Substitutions in a minibinder against the Dyella host attachment protein

The target, a host attachment protein from Dyella or possibly one domain of it: MNKTVWIVVANRGVARLFQARQPTGPLEELDAFIHPEARLHEQDLVSDRPGRGFDRSGPGSHAEEPDTTMVELETSNFALELSRFLLKGRTDGRFDGLMLIAAPAFLGSLRERLDGPTKGRIMLEVAKNLVHLDAASVRSYLPDRLYSAVAG

The starting 89-residue minibinder: MKKYLFQLNNMPWPVKNKRQLIWFLLIFLSFIEEVDIKEENRKKLQDAAIDTIPDAVEGRSWDKAYSKFMSLLEEFSEELPGVKVREIQ

Folding the sequences together gives this model.
Amino acid sequence: MNKTVWIVVANRGVARLFQARQPTGPLEELDAFIHPEARLHEQDLVSDRPGRGFDRSGPGSHAEEPDTTMVELETSNFALELSRFLLKGRTDGRFDGLMLIAAPAFLGSLRERLDGPTKGRIMLEVAKNLVHLDAASVRSYLPDRLYSAVAG
Amino acid sequence: MKKYLFQLNNMPWPVKNKRQLIWFLLIFLSFIEEVDIKEENRKKLQDAAIDTIPDAVEGRSWDKAYSKFMSLLEEFSEELPGVKVREIQ
Repeated sequence: MNKTVWIVVANRGVARLFQARQPTGPLEELDAFIHPEARLHEQDLVSDRPGRGFDRSGPGSHAEEPDTTMVELETSNFALELSRFLLKGRTDGRFDGLMLIAAPAFLGSLRERLDGPTKGRIMLEVAKNLVHLDAASVRSYLPDRLYSAVAG
Repeated sequence: MKKYLFQLNNMPWPVKNKRQLIWFLLIFLSFIEEVDIKEENRKKLQDAAIDTIPDAVEGRSWDKAYSKFMSLLEEFSEELPGVKVREIQ
């Protein structure tokens, strides 16, 4: 009996969703999500150019990291978006297991937003930014056998 | 808009519309962090990619920023052996 496993590969600006319907073999890419806002704010921290299309904090504040606060806010927004999608996928029965491959900070943010039942479906976490790799390369970071197909 | 097929280390990234453009540029920003390229040239590529994204998101014309990005890919092609681009239908 085969399970459906969803594999999320993400960072704070983009996520790619893969599916495996067998314990071995290739991944099928199903969907992609983009959230450029966090990446754009992150670039503003290291750039000598003004941010584009985003308000820069001007109010006096005890916060010493006003630009990092916007990065954190937008990262949380993207993690929330993904967490809601994963929740719906779980309640709709679209996957039995979940694997998360994400840049370390984003993995933490995503995990904070997942509800308990969805966290209960997590089979593996890999703290790496692999969003730019092809499906075969992503597959190589996962166990050769994703789950036991033999009923115990 | 002109349509392109990008390849990053042999992985194809077709860009035929605004969403695919934004998607590809976000992927490119992750890819370029791993490329052995002079830091000032990495920064120029990063800036050009970043300049293109807000225009595409906001529905403004992105042609100028995208053309700058494309010209930098050509200018730095010897430092970008994993990057290939061809125009598609």

The site combined strand residues V14, R16, A32 and I34 of the target, a helical stretch from P36 to D44, and a loop from N129 to D134. The binder's first helix contacted all three parts, its second helix met the target helix and nearby R49, and its second strand touched target R16 and D134. All structures here were computed models of the target with its binder, and all outcomes were predictions drawn from them, not measurements.

The first candidate carried E34F, replacing a first-helix glutamate that only grazed target H132. It was far inferior to the starting design by the score. No reliable binding arrangement emerged, and so marginal a contact does little to explain the size of the loss.

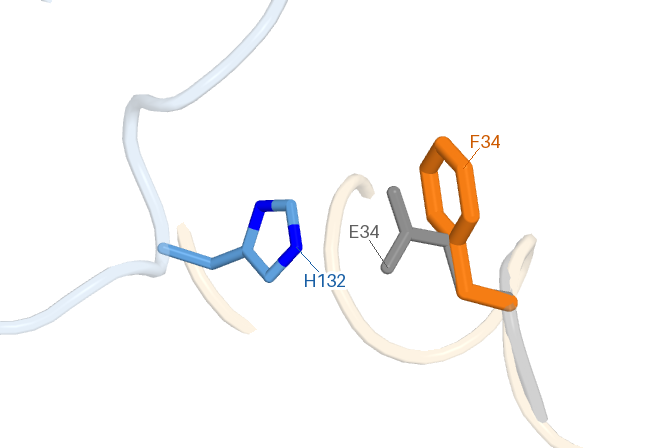
E34F is overlaid on the earlier pose, with the old side chain in gray, the new one in orange and target H132 in blue. Only one of the repeated predictions is pictured each time, with dashes for its possible hydrogen bonds; the description keeps to bonds found in a majority of the models.

W13H+E33Y changed a strand tryptophan that rested against target R16 and a first-helix glutamate with no consistent partner. By the score, the pair was far inferior to the start. The binder could not be placed with confidence, and neither substitution could be singled out as the cause.

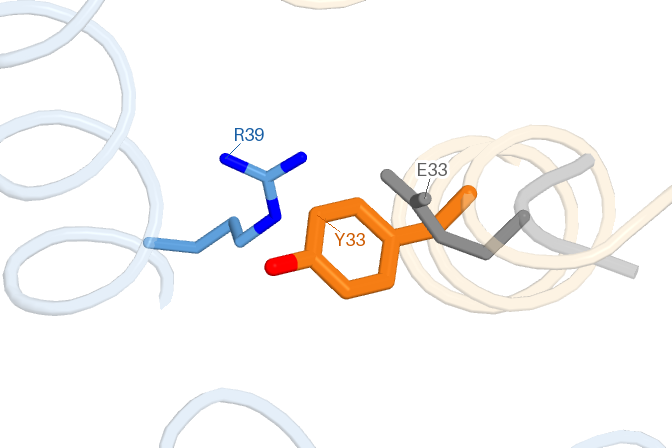
E33Y is overlaid on the earlier pose beside target R39.

D47M replaced a second-helix aspartate that formed a salt bridge with target R49. The score rated it greatly inferior to the start. Methionine merely brushed target S47, while binder W13 left target R16 and binder W23 gained target V14. Losing the charge pair probably mattered, since a neutral side chain cannot reproduce it.

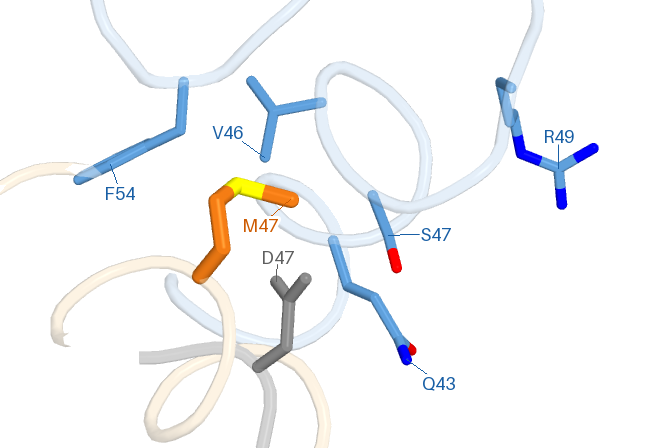
D47M is shown with target Q43, V46, S47, R49 and F54.

E34H+D47R altered both the glutamate near target H132 and the aspartate paired with target R49. This candidate was far inferior by the score, leaving the start as the running best. Its placement was uncertain. An arginine facing target R49 could be repelled, although the histidine may also have contributed.

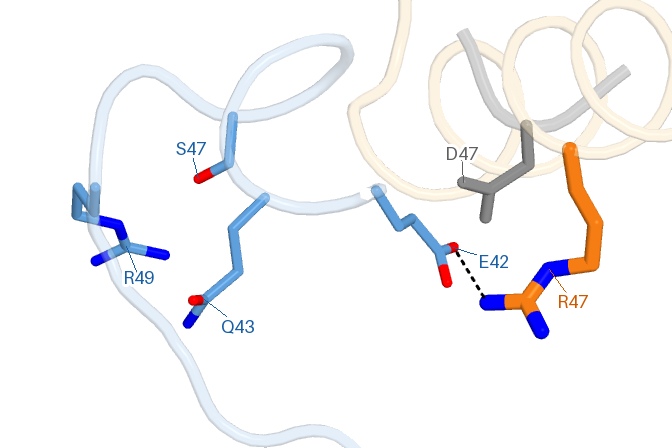
D47R is shown with target E42, Q43, S47 and R49.

In L26I+Q46H, the original first-helix leucine sat among target V14, I34, P36 and R39, whereas the second-helix glutamine had no regular contact. The result was far inferior to the running best by the score. There was no dependable complex to inspect. Isoleucine branches closer to the backbone and may have fitted this surface poorly, but its effect was not isolated.

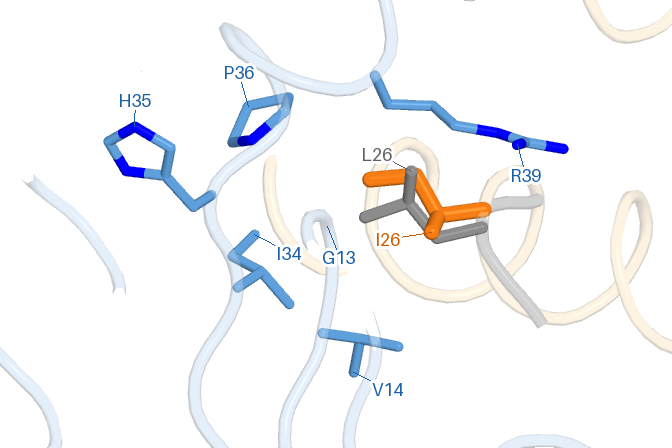
L26I is shown among target residues including V14, I34, P36 and R39.

L26R+I27V changed that same leucine and its neighbor, which lay against target V14, V131 and H132. By the score it was greatly inferior. The binder adopted a different pose in which neither new residue held a contact. Adding charge and removing nonpolar surface plausibly disrupted the packing around target V14.

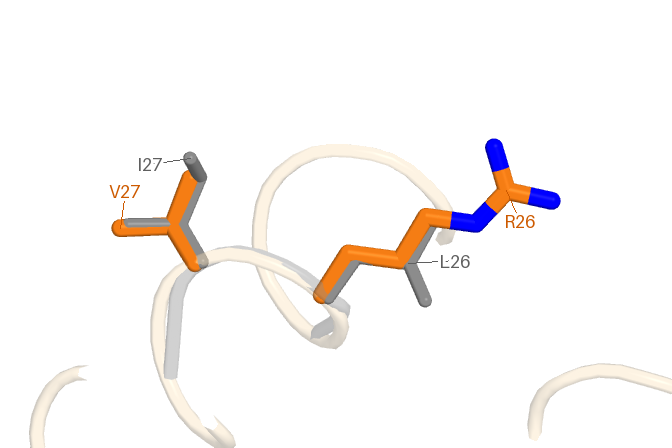
L26R+I27V is shown with the old binder overlaid on the new pose.

M11L+P54R replaced a strand methionine touching target D134 and a second-helix proline touching target L40. This candidate was far superior by the score and became the running best, so both substitutions were carried forward. Each new residue kept the old partner, while binder R54 added a salt bridge to target D44 and binder I50 reached target R39. The charge pair and the removal of a proline from a helix are likely explanations, though the two substitutions were never tested separately.

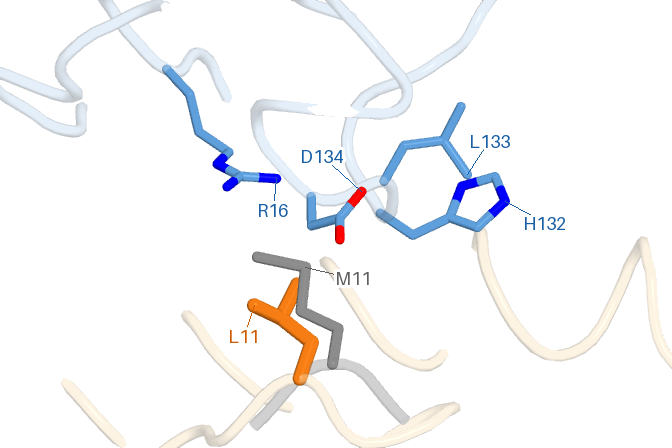
M11L is shown with target R16, H132, L133 and D134.

S30M+D51N exchanged a first-helix serine, hydrogen-bonded to target N11 and N129, and a second-helix aspartate, paired with target R49. Against the new running best, it was far inferior by the score. No convincing pose was found. Methionine lacks the hydroxyl and asparagine lacks the charge, so either loss could have been responsible.

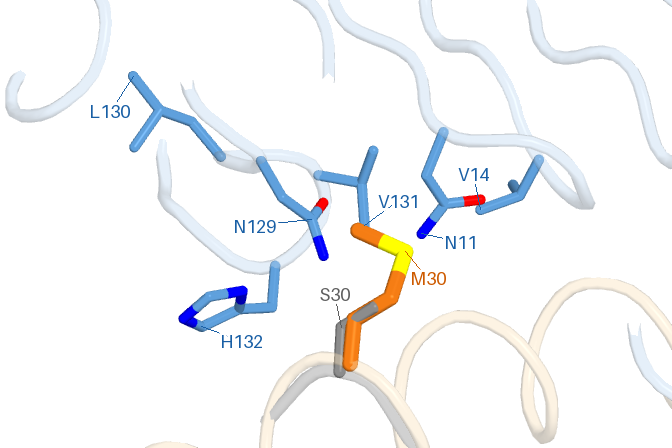
S30M is overlaid on the earlier pose near target N11, V14, N129, V131 and H132.

I53L reshaped a second-helix side chain that leaned on target L40. The candidate was inferior by the score. Leucine touched target P36 as well as L40, binder N9 gained a hydrogen bond to the backbone of target H132, and binder W23 reached target R16. Binder I50, however, lost target R39. That loss may have outweighed the gains, but the contacts gave no clear answer.

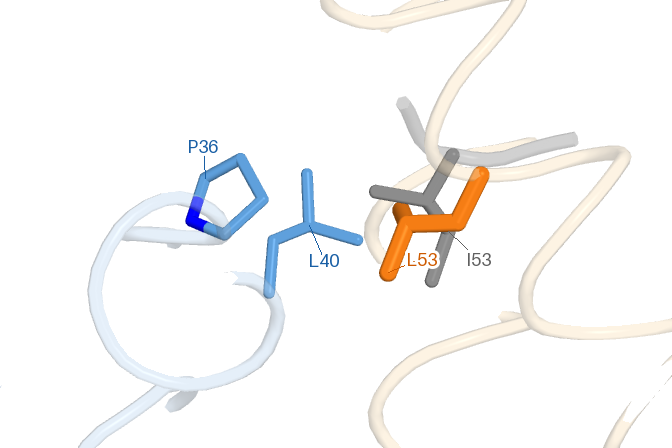
I53L is shown with target P36 and L40.

F31Q replaced a first-helix phenylalanine lying against target H132. It proved far inferior to the running best by the score. The modelled binder had no well-defined position. A flexible polar amide was probably a poor replacement for a broad aromatic face beside the histidine ring.

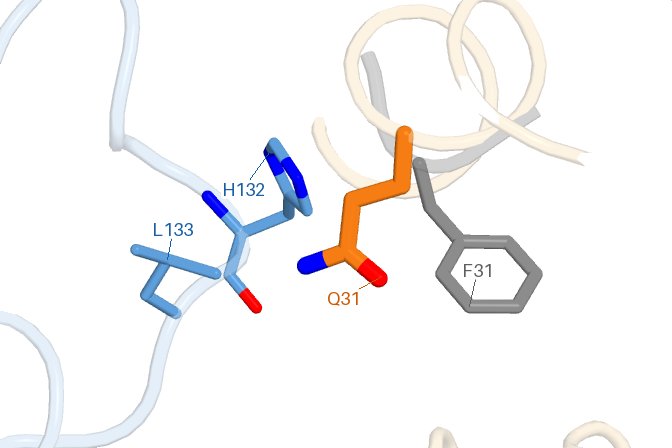
F31Q is overlaid on the earlier pose with target H132 and L133.

S30Y changed only the serine that hydrogen-bonded to target N11 and N129. By the score, this candidate was inferior. Tyrosine rested on target N11 and V131 without either hydrogen bond, and binder I50 lost target R39. The ring could apparently be accommodated, but its distant hydroxyl did not do the work of serine's.

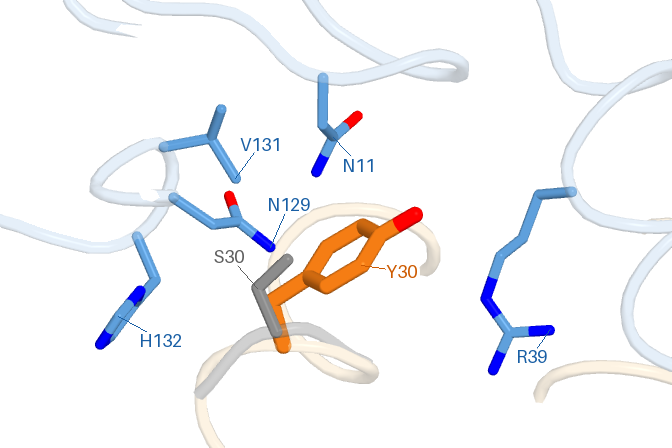
S30Y is shown with target N11, R39, N129, V131 and H132.

F31E+D51Q replaced the ring beside target H132 and the aspartate bridging to target R49. The pair was greatly inferior by the score and yielded no trustworthy complex. Given F31Q, losing the ring may have been enough, while the cost of neutralizing binder position 51 remained unknown.

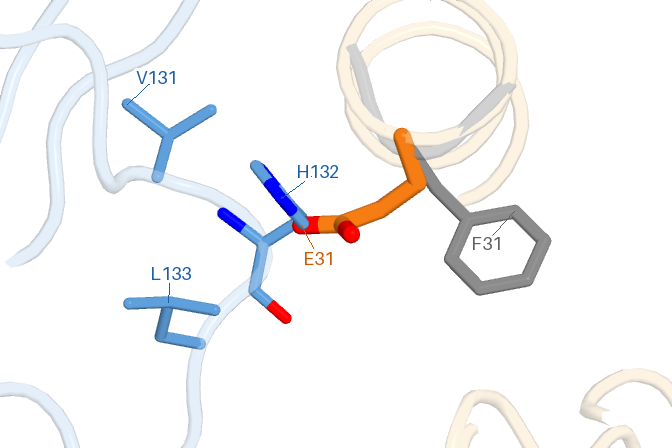
F31E is overlaid on the earlier pose with target V131, H132 and L133.

S30I+R54D changed the serine bonded to target N11 and N129, together with the arginine that met target L40 and D44. The score placed it as far inferior to the running best. Its pose was unresolved. Isoleucine cannot make side-chain hydrogen bonds, and aspartate would put a like charge near target D44, so both may have hurt.

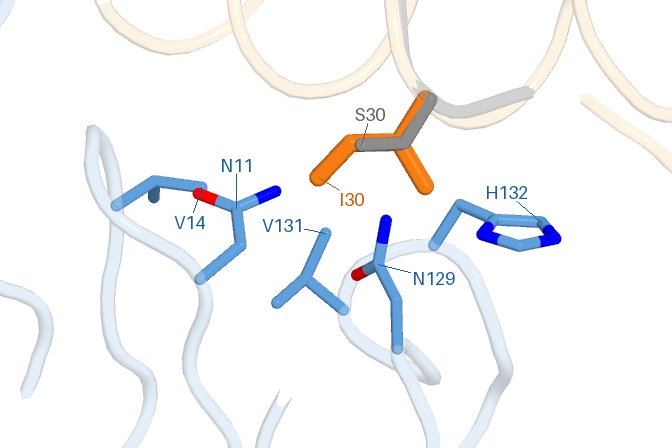
S30I is overlaid on the earlier pose with target N11, V14, N129, V131 and H132.

I50V+V57A shortened two second-helix residues, the first touching target R39, L40 and Q43, the second target P36 and L40. This combination was inferior by the score. Valine retained only target Q43, alanine had no lasting contact, and binder I27 lost target V131. Binder N9 and R54 gained hydrogen bonds to the backbone of target H132 and L40, respectively, and binder W23 met target R16. These gains seemingly did not repay the thinner packing over the target helix.

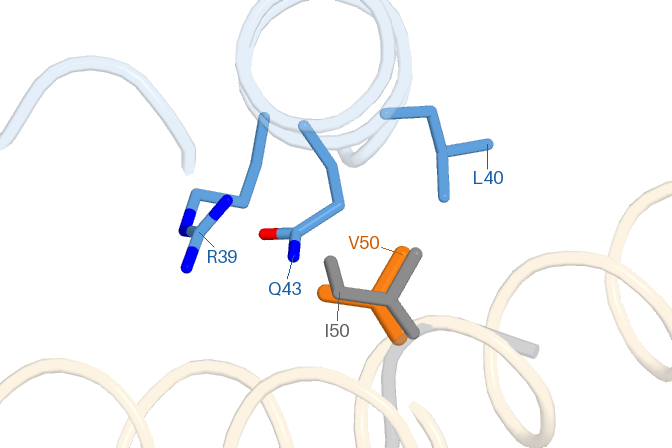
I50V is shown with target R39, L40 and Q43.

L29F enlarged a first-helix leucine that lay along target R39. It came out inferior to the running best by the score. Phenylalanine kept the same partner, so the contacts did not explain the decline.

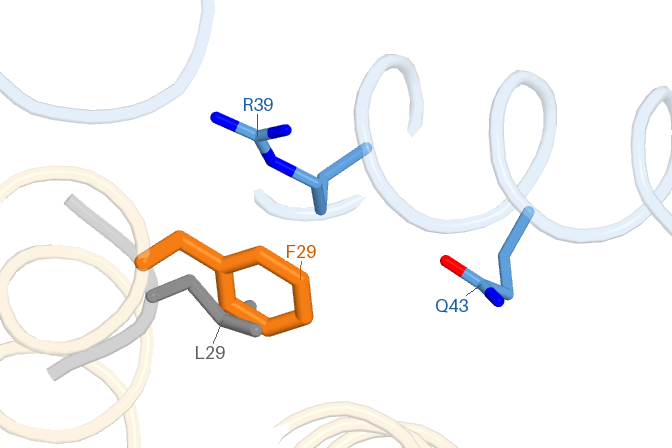
L29F is shown with target R39 and Q43.

I27F put a ring in place of the isoleucine set among target V14, V131 and H132. By the score, the candidate was far inferior. It could not be reliably positioned, perhaps because phenylalanine was too bulky for the space between the target's strand and loop.

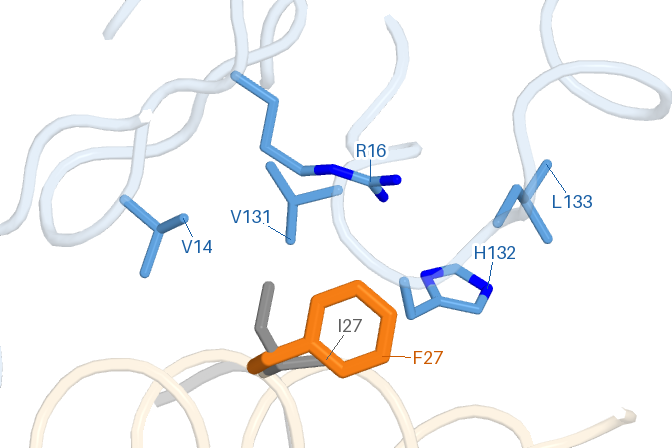
I27F is shown with target V14, R16, V131, H132 and L133.

W13I replaced the strand tryptophan resting on target R16. It was superior by the score and became the running best. Isoleucine made no persistent target contact, but binder N10 gained target D134, binder L11 gained target H132, and binder W23 gained target V14. A smaller residue well suited to strands may have let its surroundings settle closer. The earlier W13H came with E33Y on a different background, so it did not test size alone.

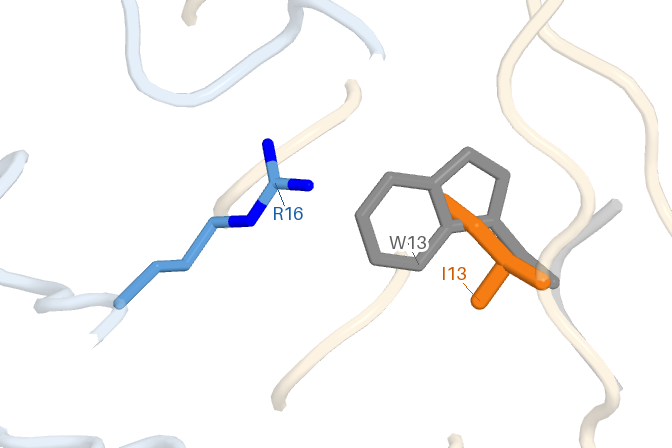
W13I is shown beside target R16.

The best design overall was M11L+P54R+W13I, far superior to the start by the score and with a confidently predicted interface. Its sequence was: MKKYLFQLNNLPIPVKNKRQLIWFLLIFLSFIEEVDIKEENRKKLQDAAIDTIRDAVEGRSWDKAYSKFMSLLEEFSEELPGVKVREIQ

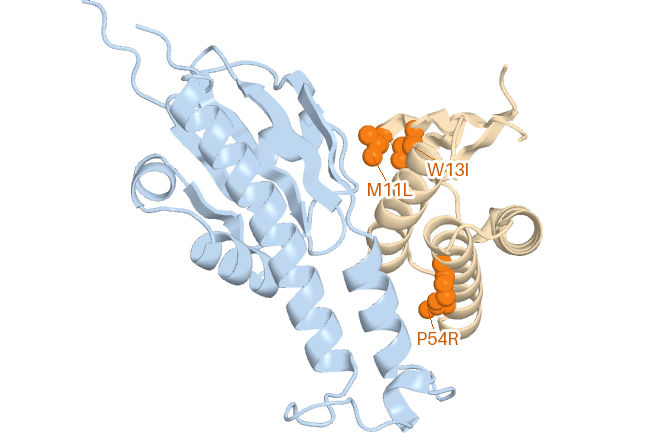
The final complex shows the target in pale blue and the binder in pale orange, with side chains that differ from the start as orange spheres.

The predictions favored a first helix with closely fitted nonpolar side chains. Binder I22, W23, L26 and I27 together covered target V14, I34, P36 and V131, while binder R19 hydrogen-bonded to the backbone of target A32. Along that helix, the preferences were leucine at 29 against target R39, a small hydrogen-bonding serine at 30 for target N11 and N129, and an aromatic ring at 31 against target H132.

On the second helix, they favored I50, I53 and V57 around target L40, with arginine at 54 reaching target D44, a gain seen only together with leucine at binder position 11. On the strand, isoleucine was preferred to tryptophan at 13. Every candidate that replaced binder E34, D47 or D51 fared much worse, although D51 was never changed alone and neither aspartate retained a steady contact with target R49 in the final model.

The predictions disfavored aromatic rings at binder positions 27, 29, 30 and 34, polar replacements at 31, and trimming 50 and 57 together. Even swaps between leucine and isoleucine lost ground, alone at 53 and as part of a pair at 26, suggesting that predicted binding to this target depended on side-chain shape as well as hydrophobicity.